# An antibody Fv against a bacterial anti-sigma factor antagonist

The site on this bacterial anti-sigma factor antagonist posed a mixed chemical problem. Its loops presented acidic side chains, adjacent histidines and a phenylalanine, while the helices around them offered both nonpolar and charged surface. A binder had to cover the greasy parts while giving the polar groups partners to replace the water it displaced.

Target sequence: MQLDIKNENGTSVAYISGEIDHHNAADLRSQLDRYIISSRPSQLVIDLEGITFMDSSGIGLIMGRSKLMKTCGGRLSVHSPQPYIRRVLKLSGIERIVSIT

Starting Fv: VH: EVQLLESGGGLVQPGGSLRLSCAASGFTVSTSHMSWVRQAPGKGLEWVSSITGSRGMIYYADSVKGRFTISRDNSKNTLYLQMNSLRAEDTAVYYCARMNQGGSDDDPNSDVWGQGTTVTVSS VL: QAVLTQPASLSASPGASASLTCTLRSGLNVGLYRIYWYQQKPGSPPQYLLRYFLDLRKQQGSGVPSRFSGSKDASANAGILLISGLQSEDEADYYCMIFDDDSTVFGGGTKLTVL

In silico complex, binder last:
Amino acid sequence: MQLDIKNENGTSVAYISGEIDHHNAADLRSQLDRYIISSRPSQLVIDLEGITFMDSSGIGLIMGRSKLMKTCGGRLSVHSPQPYIRRVLKLSGIERIVSIT
Amino acid sequence: EVQLLESGGGLVQPGGSLRLSCAASGFTVSTSHMSWVRQAPGKGLEWVSSITGSRGMIYYADSVKGRFTISRDNSKNTLYLQMNSLRAEDTAVYYCARMNQGGSDDDPNSDVWGQGTTVTVSS
Amino acid sequence: QAVLTQPASLSASPGASASLTCTLRSGLNVGLYRIYWYQQKPGSPPQYLLRYFLDLRKQQGSGVPSRFSGSKDASANAGILLISGLQSEDEADYYCMIFDDDSTVFGGGTKLTVL
């Protein structure tokens, strides 16, 4: 699992690749939280194009970071989930809370 | 060959302490999802604690929080479980395990279990 | 309320099939969990059999016969371990397991008897 964050004009894009599960979710959460708190981006886009697997730990990560972003005055959205991941996102119902494109 | 070998079990009085060790060979403990799982006589499996990933994220079952401490020593490639304030309900065979990692195209056999070490808490 | 519930015992004849269930408590959606299955024979540590998430993500343990397979029953909120062509050596305890947030959770186990 790899994370790369790029910031352009108050919009940050977190490119995440690999799999998100129990083994790595806590570390990924910690890295995203540090970034959100320190940088306070107006928008954070979680780019999932490189993600090949996601379970409930990944859903919780996205939901928790969405809540943290709102607390910090910003918005979180999800971009480019592959079909397998889009199926997981739909099963969770997270699209009712987080914009997915 | 990948192996795990537990030691440090024994008979101890309630309120006592024990330190379990789990020596690993054939793989690196510091980058693996390592767990302690126990089984009381005639009972099922109960997860106790895990330490995972290179950053060492630590988790405990509610039944052992505040009493047990999981740790690892990378120079000795060894996992530990420090058990304090032991109770009769802690009596079990304690297994050390490398849990199957979820994300990798790695070997589906990544799950490795030791033979277990017996802890008996009795007056 | 137990997080994972398994029937305590199940019996089946040699050559038949056994369907072992692992039901998640209400509030959890089985579709979002990788379900791990372990076999344990008397006097031995547990042995990993397989894990199951979606059709595309089945992962069998090395040396585990293809007659072992995993699936899910969404309407029952349950993971399923199917053992086809039962052999006497399949008589064992079977545990399901999930990673749930900060925890690793085992079911209570099912004792499979092959009559």
């Amino acid at each position: 699992m790899q994370l790369d964050i790029k910031n352009e004009n108050g919009t940050s894009v977190a490119y995440i690749s690999g799999e998100i599960d129990h083994h790595n979710a806590a570390d990924l959460r910690s890295q995203l939280d540090r970034y959100i708190i320190s940088s306070r981006p107006s928008q954070l886009v979680i780019d999932l194009e490189g993600i090949t697997f996601m379970d409930s730990s990944g859903i919780g990560l996205i939901m928790g970071r969405s809540k943290l972003m709102k607390t910090c005055g910003g918005r979180l959205s999800v971009h480019s989930p592959q079909p397998y991941i889009r199926r997981v996102l739909k099963l969770s119902g997270i699209e009712r809370i987080v914009s997915i494109t | 060959e990948v192996q795990l070998l537990e030691s440090g079990g024994g008979l101890v009085q309630p309120g006592g302490s024990l330190r379990l060790s789990c020596a690993a060979s054939g793989f690196t403990v510091s980058t693996s999802h390592m767990s302690w799982v126990r089984q009381a006589p005639g009972k099922g499996l109960e997860w106790v604690s895990s330490i995972t990933g290179s950053r060492g994220m630590i988790y405990y079952a509610d039944s052992v929080k505040g009493r047990f401490t999981i740790s690892r020593d990378n120079s000795k490639n060894t996992l530990y479980l420090q058990m304090n304030s032991l109770r009769a309900e802690d009596t079990a065979v304690y297994y050390c395990a490398r849990m199957n990692q979820g994300g990798s195209d790695d070997d589906p056999n990544s799950d490795v279990w030791g033979q277990g070490t017996t802890v008996t808490v009795s007056s | 309320q137990a997080v994972l519930t398994q029937p305590a015992s199940l019996s089946a004849s040699p050559g038949a099939s056994a369907s072992l269930t692992c039901t998640l408590r209400s509030g959890l959606n089985v579709g979002l969990y990788r379900i791990y299955w372990y076999q344990q024979k008397p006097g031995s540590p547990p042995q990993y059999l397989l894990r199951y998430f979606l059709d595309l993500r089945k992962q069998q343990g090395s040396g585990v016969p293809s007659r072992f397979s995993g699936s899910k029953d969404a309407s029952a909120n349950a993971g399923i371990l199917l053992i086809s062509g039962l052999q006497s050596e399949d008589e064992a305890d079977y545990y399901c397991m999930i990673f749930d947030d900060d925890s690793t959770v085992f079911g209570g186990g099912t004792k499979l008897t092959v009559l």

All structures and binding outcomes here were predicted by computation, and none was measured in a laboratory. HC and LC mark the binder's heavy and light chains, numbered sequentially along each sequence shown. Each trial applied its swaps to the incumbent, the best design up to that point.

## The light chain face and the histidine loop

In trial 1, the variant carrying LC R34M, LC F53Y and LC F99L was predicted to lose strength against the starting design. LC R34 had formed a salt bridge with target E19 and rested on target F53. LC F53 had lain against target F53, D55, Y84 and V88, and LC F99 against target H22. The variant could not be placed reliably, so its contacts were unknown. The lost charge, the added hydroxyl or the missing ring could each have contributed. The start remained the incumbent.

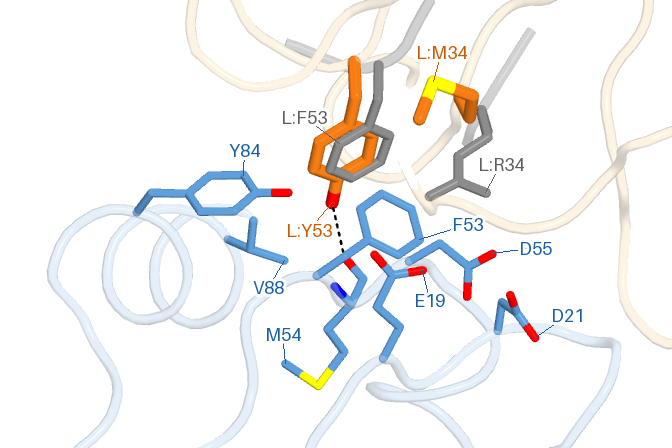
LC F53Y and LC R34M near target E19, F53, D55 and Y84, with old side chains in gray, new ones in orange and target residues in blue. Each close-up shows one of several predicted models, with close polar atoms joined by dashes; the text follows the consensus of the predictions, so the two can differ.

In trial 2, HC H33N and LC D102M left the Fv a stronger predicted binder. Asparagine at HC 33 kept both the hydrogen bond and the packing that histidine had made with target H23, as an amide can often stand in for a ring nitrogen. LC D102 had only grazed target R29, and the methionine found no lasting contact. The contacts did not explain the gain. Both swaps were carried forward.

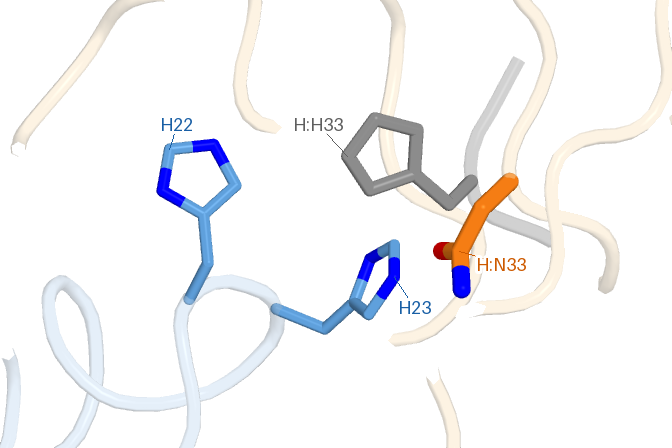
HC H33N beside target H22 and H23.

Trial 3 grafted HC N33H and HC M57F onto the incumbent and improved its modelled grip. The restored histidine only brushed target H22 and H23, giving up the asparagine's hydrogen bond. At HC 57, methionine had scarcely reached target A26, whereas phenylalanine settled against target A26 and D27. A broad, rigid ring covering that helix was the likelier source of the gain, although the swaps were not separated. Both entered the incumbent.

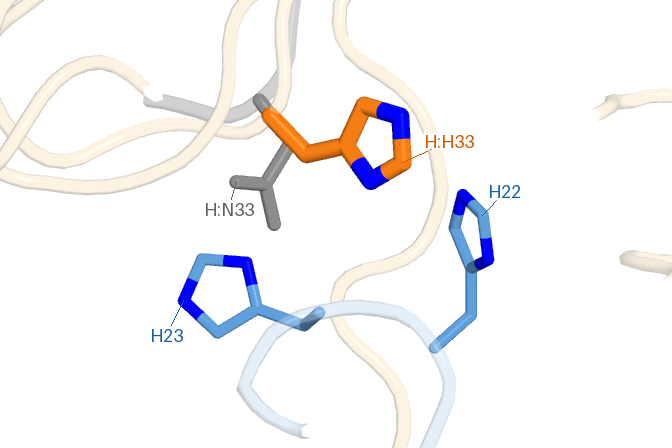
HC N33H beside target H22 and H23.

## The surface around target F53, S56 and Y84

In trial 4, the variant with LC R34N, LC L54Q and LC R57S lost a great deal of predicted strength against the incumbent. Both arginines had leaned on target F53. LC R57 had also hydrogen-bonded to the backbone of target T52 and, with LC L54, covered target Y84. No dependable pose emerged. Shorter polar residues probably could not reproduce the arginines' reach across this aromatic surface, and the swaps were dropped.

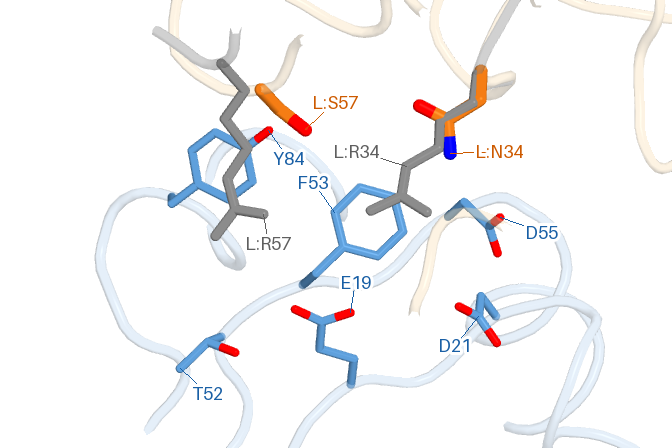
LC R34N and LC R57S, laid onto the incumbent's pose, near target T52, F53 and Y84.

In trial 5, LC L32H, LC L54F and LC D101Q made the Fv a far weaker predicted binder. LC L32 had nestled among target S56, L91 and S92, with a backbone-to-backbone hydrogen bond to that S56. LC L54 had touched target Y84, and the backbone of LC D101 had bonded to target H22. The new arrangement was uncertain, but a polar imidazole may have suited the leucine's partly nonpolar niche poorly. The incumbent stood.

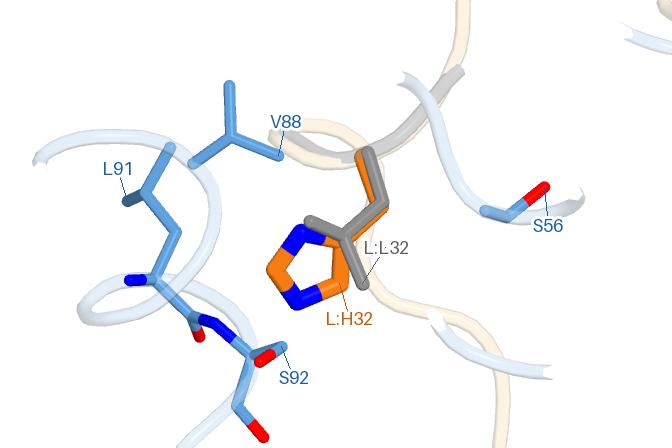
LC L32H, overlaid on the incumbent's pose, among target S56, V88, L91 and S92.

Trial 6 introduced HC H33S, HC S104N and LC F53I, which greatly loosened the computed grip. HC H33 had made only glancing contact with the target histidines, and HC S104 had bonded to target E19 through its backbone. LC F53 had used its ring, against target F53, D55, Y84 and V88. Trading that flat face for a branched side chain was a plausible cause, though there was no trustworthy pose to confirm it. None of the swaps was kept.

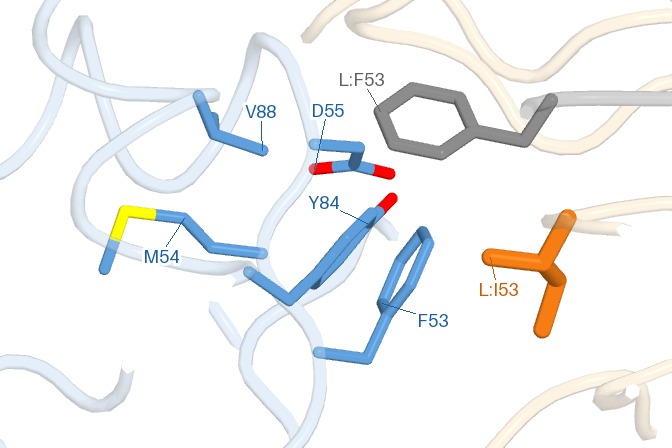
LC F53I against target F53, D55, Y84 and V88.

## The CDR3 loops and their light chain neighbours

In trial 7, the predicted interaction of the HC Q101T and LC M102D variant lost strength against the incumbent. Threonine lay against target H23, as glutamine had. Aspartate formed a salt bridge with target R29, where methionine had only skimmed target H22 and R29. These contacts did not account for the decline, although exposed salt bridges often repay little of the cost of shedding water. The variant was set aside.

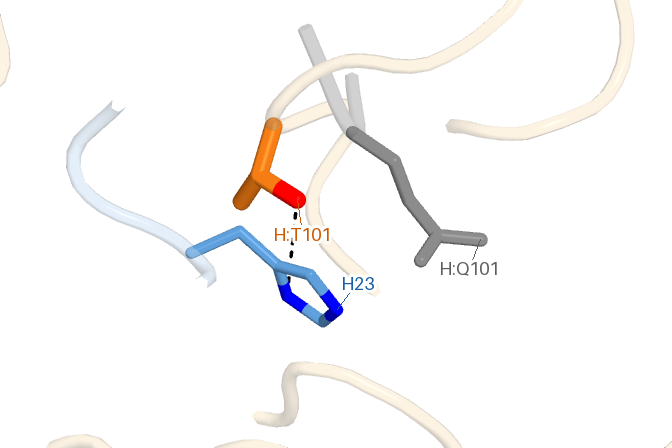
HC Q101T next to target H23.

In trial 8, LC F53V and LC M102H left a binder expected to be much weaker. LC M102 had been marginal at target H22 and R29, while LC F53 had spanned the patch around target F53 and Y84. The variant had no well-defined placement. Valine was probably too small to cover that patch, though the histidine could have shared the blame. The incumbent was retained.

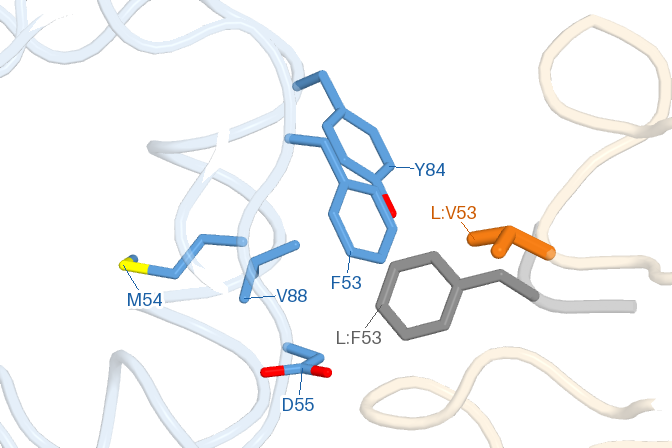
LC F53V facing target F53, D55, Y84 and V88.

Adding LC L32N and LC D101Q in trial 9 sharply loosened the predicted grip. The original residues had made backbone hydrogen bonds to target S56 and H22, respectively, and the model was too uncertain to show whether these survived. Asparagine is close to leucine in shape but would have offered an amide to nonpolar target L91. That reading fitted trial 5, but both trials also contained LC D101Q, leaving the cause open. Neither swap was retained.

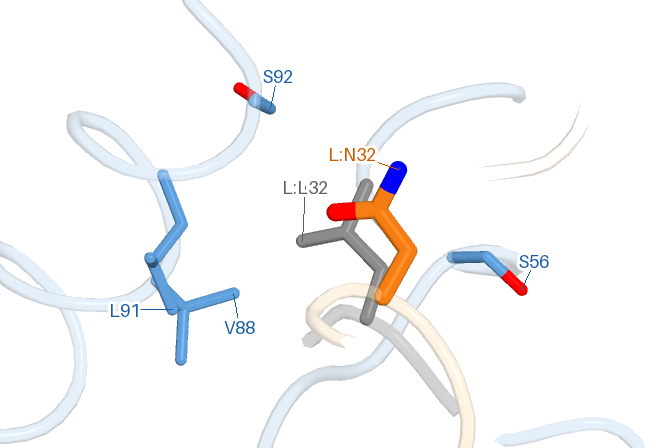
LC L32N, placed on the incumbent's pose, near target S56, V88, L91 and S92.

In trial 10, the variant combining HC G103K, LC Y33L and LC F53E fell far below the incumbent in computed strength. The backbone of HC G103 had bonded to target E19, LC Y33 had covered target S56, and LC F53 had sat beside target D55 and the nearby rings. No reliable complex was obtained. Glutamate may have been repelled by target D55, and lysine may have disturbed a loop shape that needed glycine. The swaps were discarded.

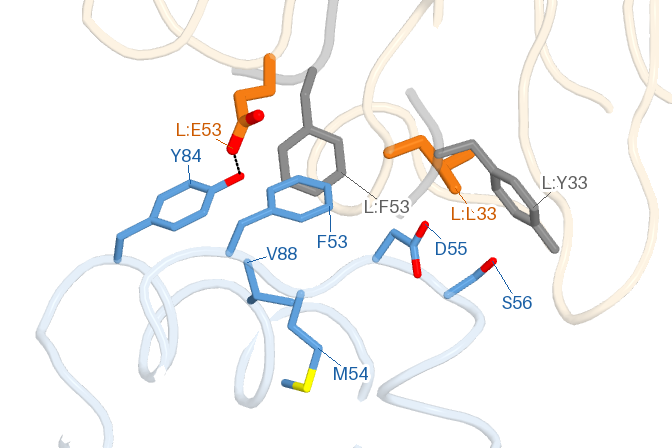
LC F53E and LC Y33L near target F53, D55, S56 and Y84.

In trial 11, LC Y33R and LC F99N produced a far weaker predicted binder. The aromatic residues had rested on target S56 and H22, respectively, and their replacements could not be located with confidence. A flexible cation and a small amide presumably lacked the firm packing surfaces of the rings. The incumbent was unchanged.

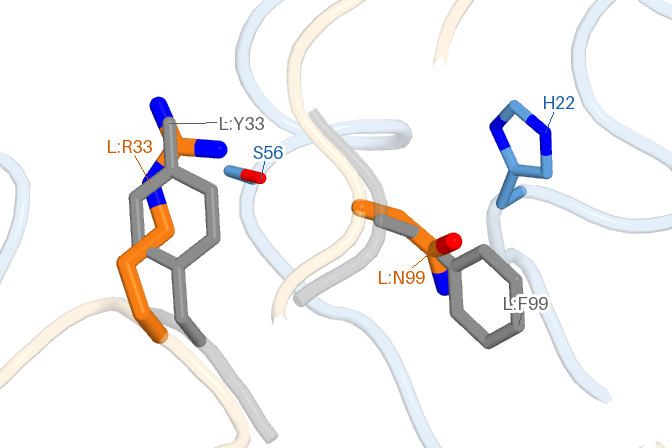
LC F99N and LC Y33R, superimposed on the incumbent's pose, beside target H22 and S56.

## CDR-L1 and CDR-H3

In trial 12, the variant with HC Q101T, LC L32I and LC L54S gained greatly in predicted strength over the incumbent. Isoleucine kept leucine's backbone bond to target S56 and its packing against target S56, L91 and S92, and also reached target V88. Where HC Q101 had simply rested on target H23, threonine lay against target H22 and H23 and hydrogen-bonded to the latter through both backbone and side chain. Serine at LC 54 largely withdrew from target Y84.

Elsewhere, HC G103 moved its backbone bond from target E19 to D21, LC R34 met target D21, and HC F57 reached target S30. HC R55 lost its salt bridge to target D27, and LC F53 lost touch with target V88. This suggested a reseating of the Fv, perhaps aided by the compact, beta-branched isoleucine and threonine. Threonine had made no such bonds in trial 7, so its fit seemed to depend on context. All three swaps were carried forward.

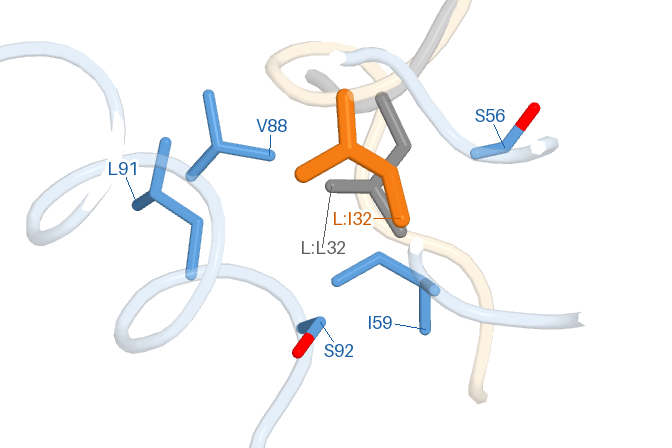
LC L32I among target S56, I59, V88, L91 and S92.

Trial 13 grafted HC M99F and LC I32L onto this incumbent and greatly weakened its modelled grip. Neither residue at HC 99 made sustained contact with the target. Leucine kept the bond to target S56 but no longer reached target V88. HC T101 lost its packing on target H22 and its backbone bond to target H23, and LC R34 no longer lay against target D21. Bonds from HC R55 to target D27 and from LC D101 to target H22 returned without compensating. This partial reversal suggested that isoleucine helped set the seating, although phenylalanine could have displaced CDR-H3 from within. Both swaps were rejected.

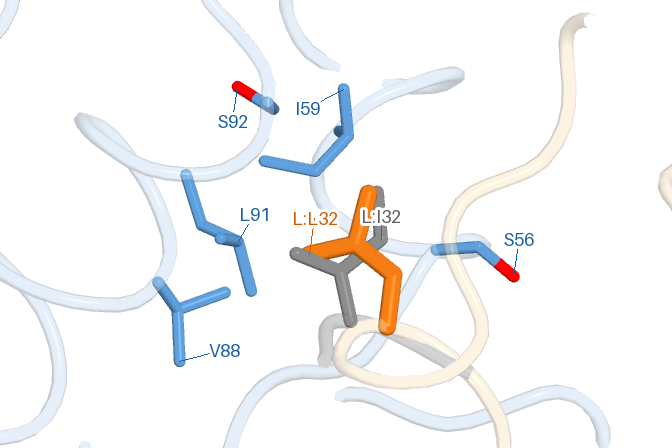
LC I32L among target S56, I59, V88, L91 and S92.

## The charged residues around the site

In trial 14, HC M99F, LC R57Y and LC M102N left the Fv a much weaker predicted binder. In the incumbent, LC R57 had formed a salt bridge with target E19 and leaned on target F53, while LC M102 had come to lie along target H22, A25, A26 and R29. HC M99 had no stable target contact. The variant's pose was unresolved, but tyrosine could not supply the charge, and asparagine probably covered less surface than methionine. The incumbent stayed.

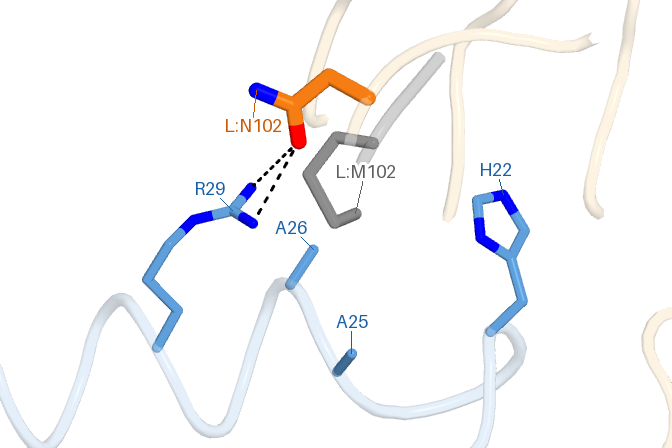
LC M102N beside target H22, A25, A26 and R29.

In trial 15, the interaction made by the LC R34D and LC R57Y variant was predicted to lose much of the incumbent's strength. LC R34 had paired with target D21 and LC R57 with target E19, both also touching target F53. No credible placement was found. Removing both positive charges and presenting a carboxylate to an acidic loop probably turned attraction into repulsion. Neither swap was adopted.

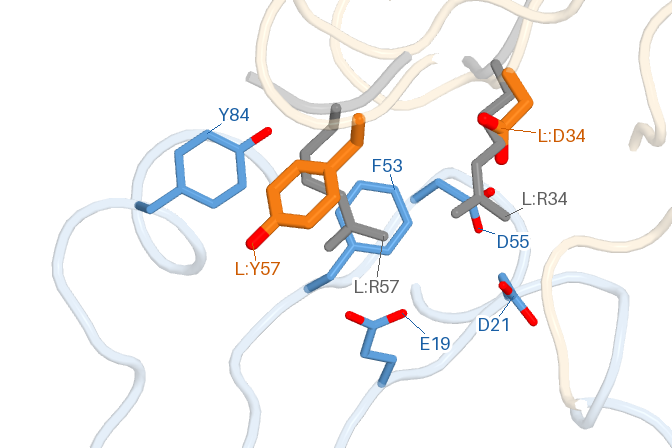
LC R34D and LC R57Y, laid onto the incumbent's pose, near target E19, D21 and F53.

In trial 16, introducing HC R55D, LC I32H and LC F53I severely loosened the computed grip. HC R55 had sat near the like charge of target R34, which an aspartate might in principle have complemented. LC I32 had filled the niche by target V88 and L91, and LC F53 had covered target F53, D55 and Y84. The new contacts could not be established, but damage at these light chain positions may have outweighed any electrostatic relief. The incumbent held.

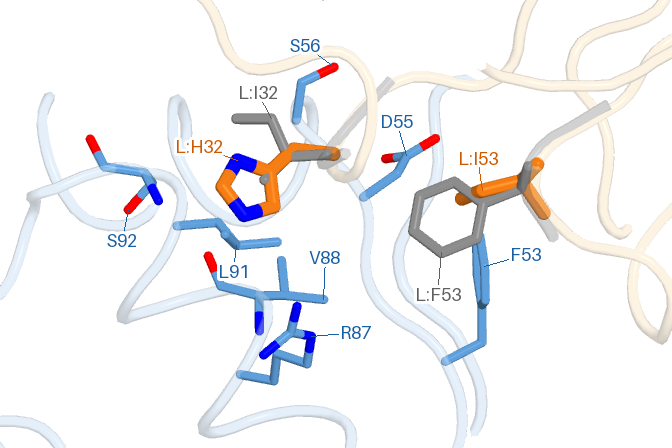
LC I32H and LC F53I, overlaid on the incumbent's pose, near target F53, D55, S56, V88 and L91.

## The whole interface

The best design was the trial 12 variant, predicted to bind far better than the start. It differed from the start by HC M57F, HC Q101T, LC L32I, LC L54S and LC D102M, and its interface was modelled with confidence.

Final Fv: VH: EVQLLESGGGLVQPGGSLRLSCAASGFTVSTSHMSWVRQAPGKGLEWVSSITGSRGFIYYADSVKGRFTISRDNSKNTLYLQMNSLRAEDTAVYYCARMNTGGSDDDPNSDVWGQGTTVTVSS VL: QAVLTQPASLSASPGASASLTCTLRSGLNVGIYRIYWYQQKPGSPPQYLLRYFSDLRKQQGSGVPSRFSGSKDASANAGILLISGLQSEDEADYYCMIFDDMSTVFGGGTKLTVL

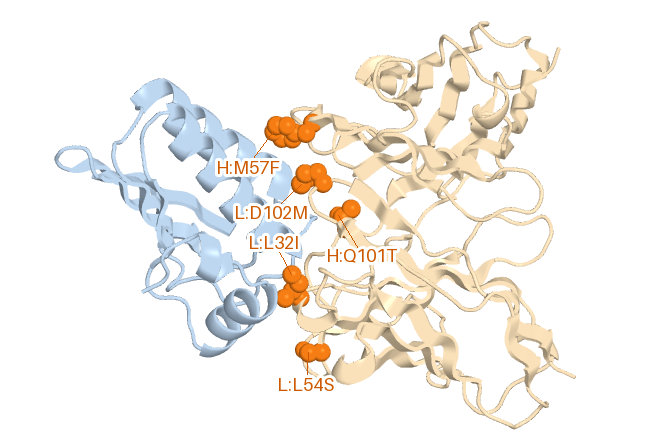
The final complex, with the target in pale blue, the binder in pale orange and the side chains that differ from the start as orange spheres.

Because every trial combined swaps, preferences at single positions remained inferences. On the light chain, the predictions favored isoleucine at LC 32 against target V88 and L91, with its backbone bonded to target S56. They favored phenylalanine at LC 53 against target F53 and Y84, aromatic rings at LC 33 and LC 99, and arginines at LC 34 and LC 57 to meet target D21 and E19. Around the histidines and the adjoining helix, they favored a small hydrogen-bonding threonine at HC 101, glycine at HC 103, and nonpolar cover over target A26 from HC F57 and LC M102. A small serine sufficed at LC 54.

The predictions went against variants that put polar residues at LC 32, replaced LC F53 even with tyrosine, removed either of those light chain arginines, or placed phenylalanine at HC 99. Gaining a salt bridge to target D27 or R29 was not enough to improve a design. Overall, they favored close nonpolar packing, backbone hydrogen bonds to the target's loops, and positive charge facing target E19 and D21.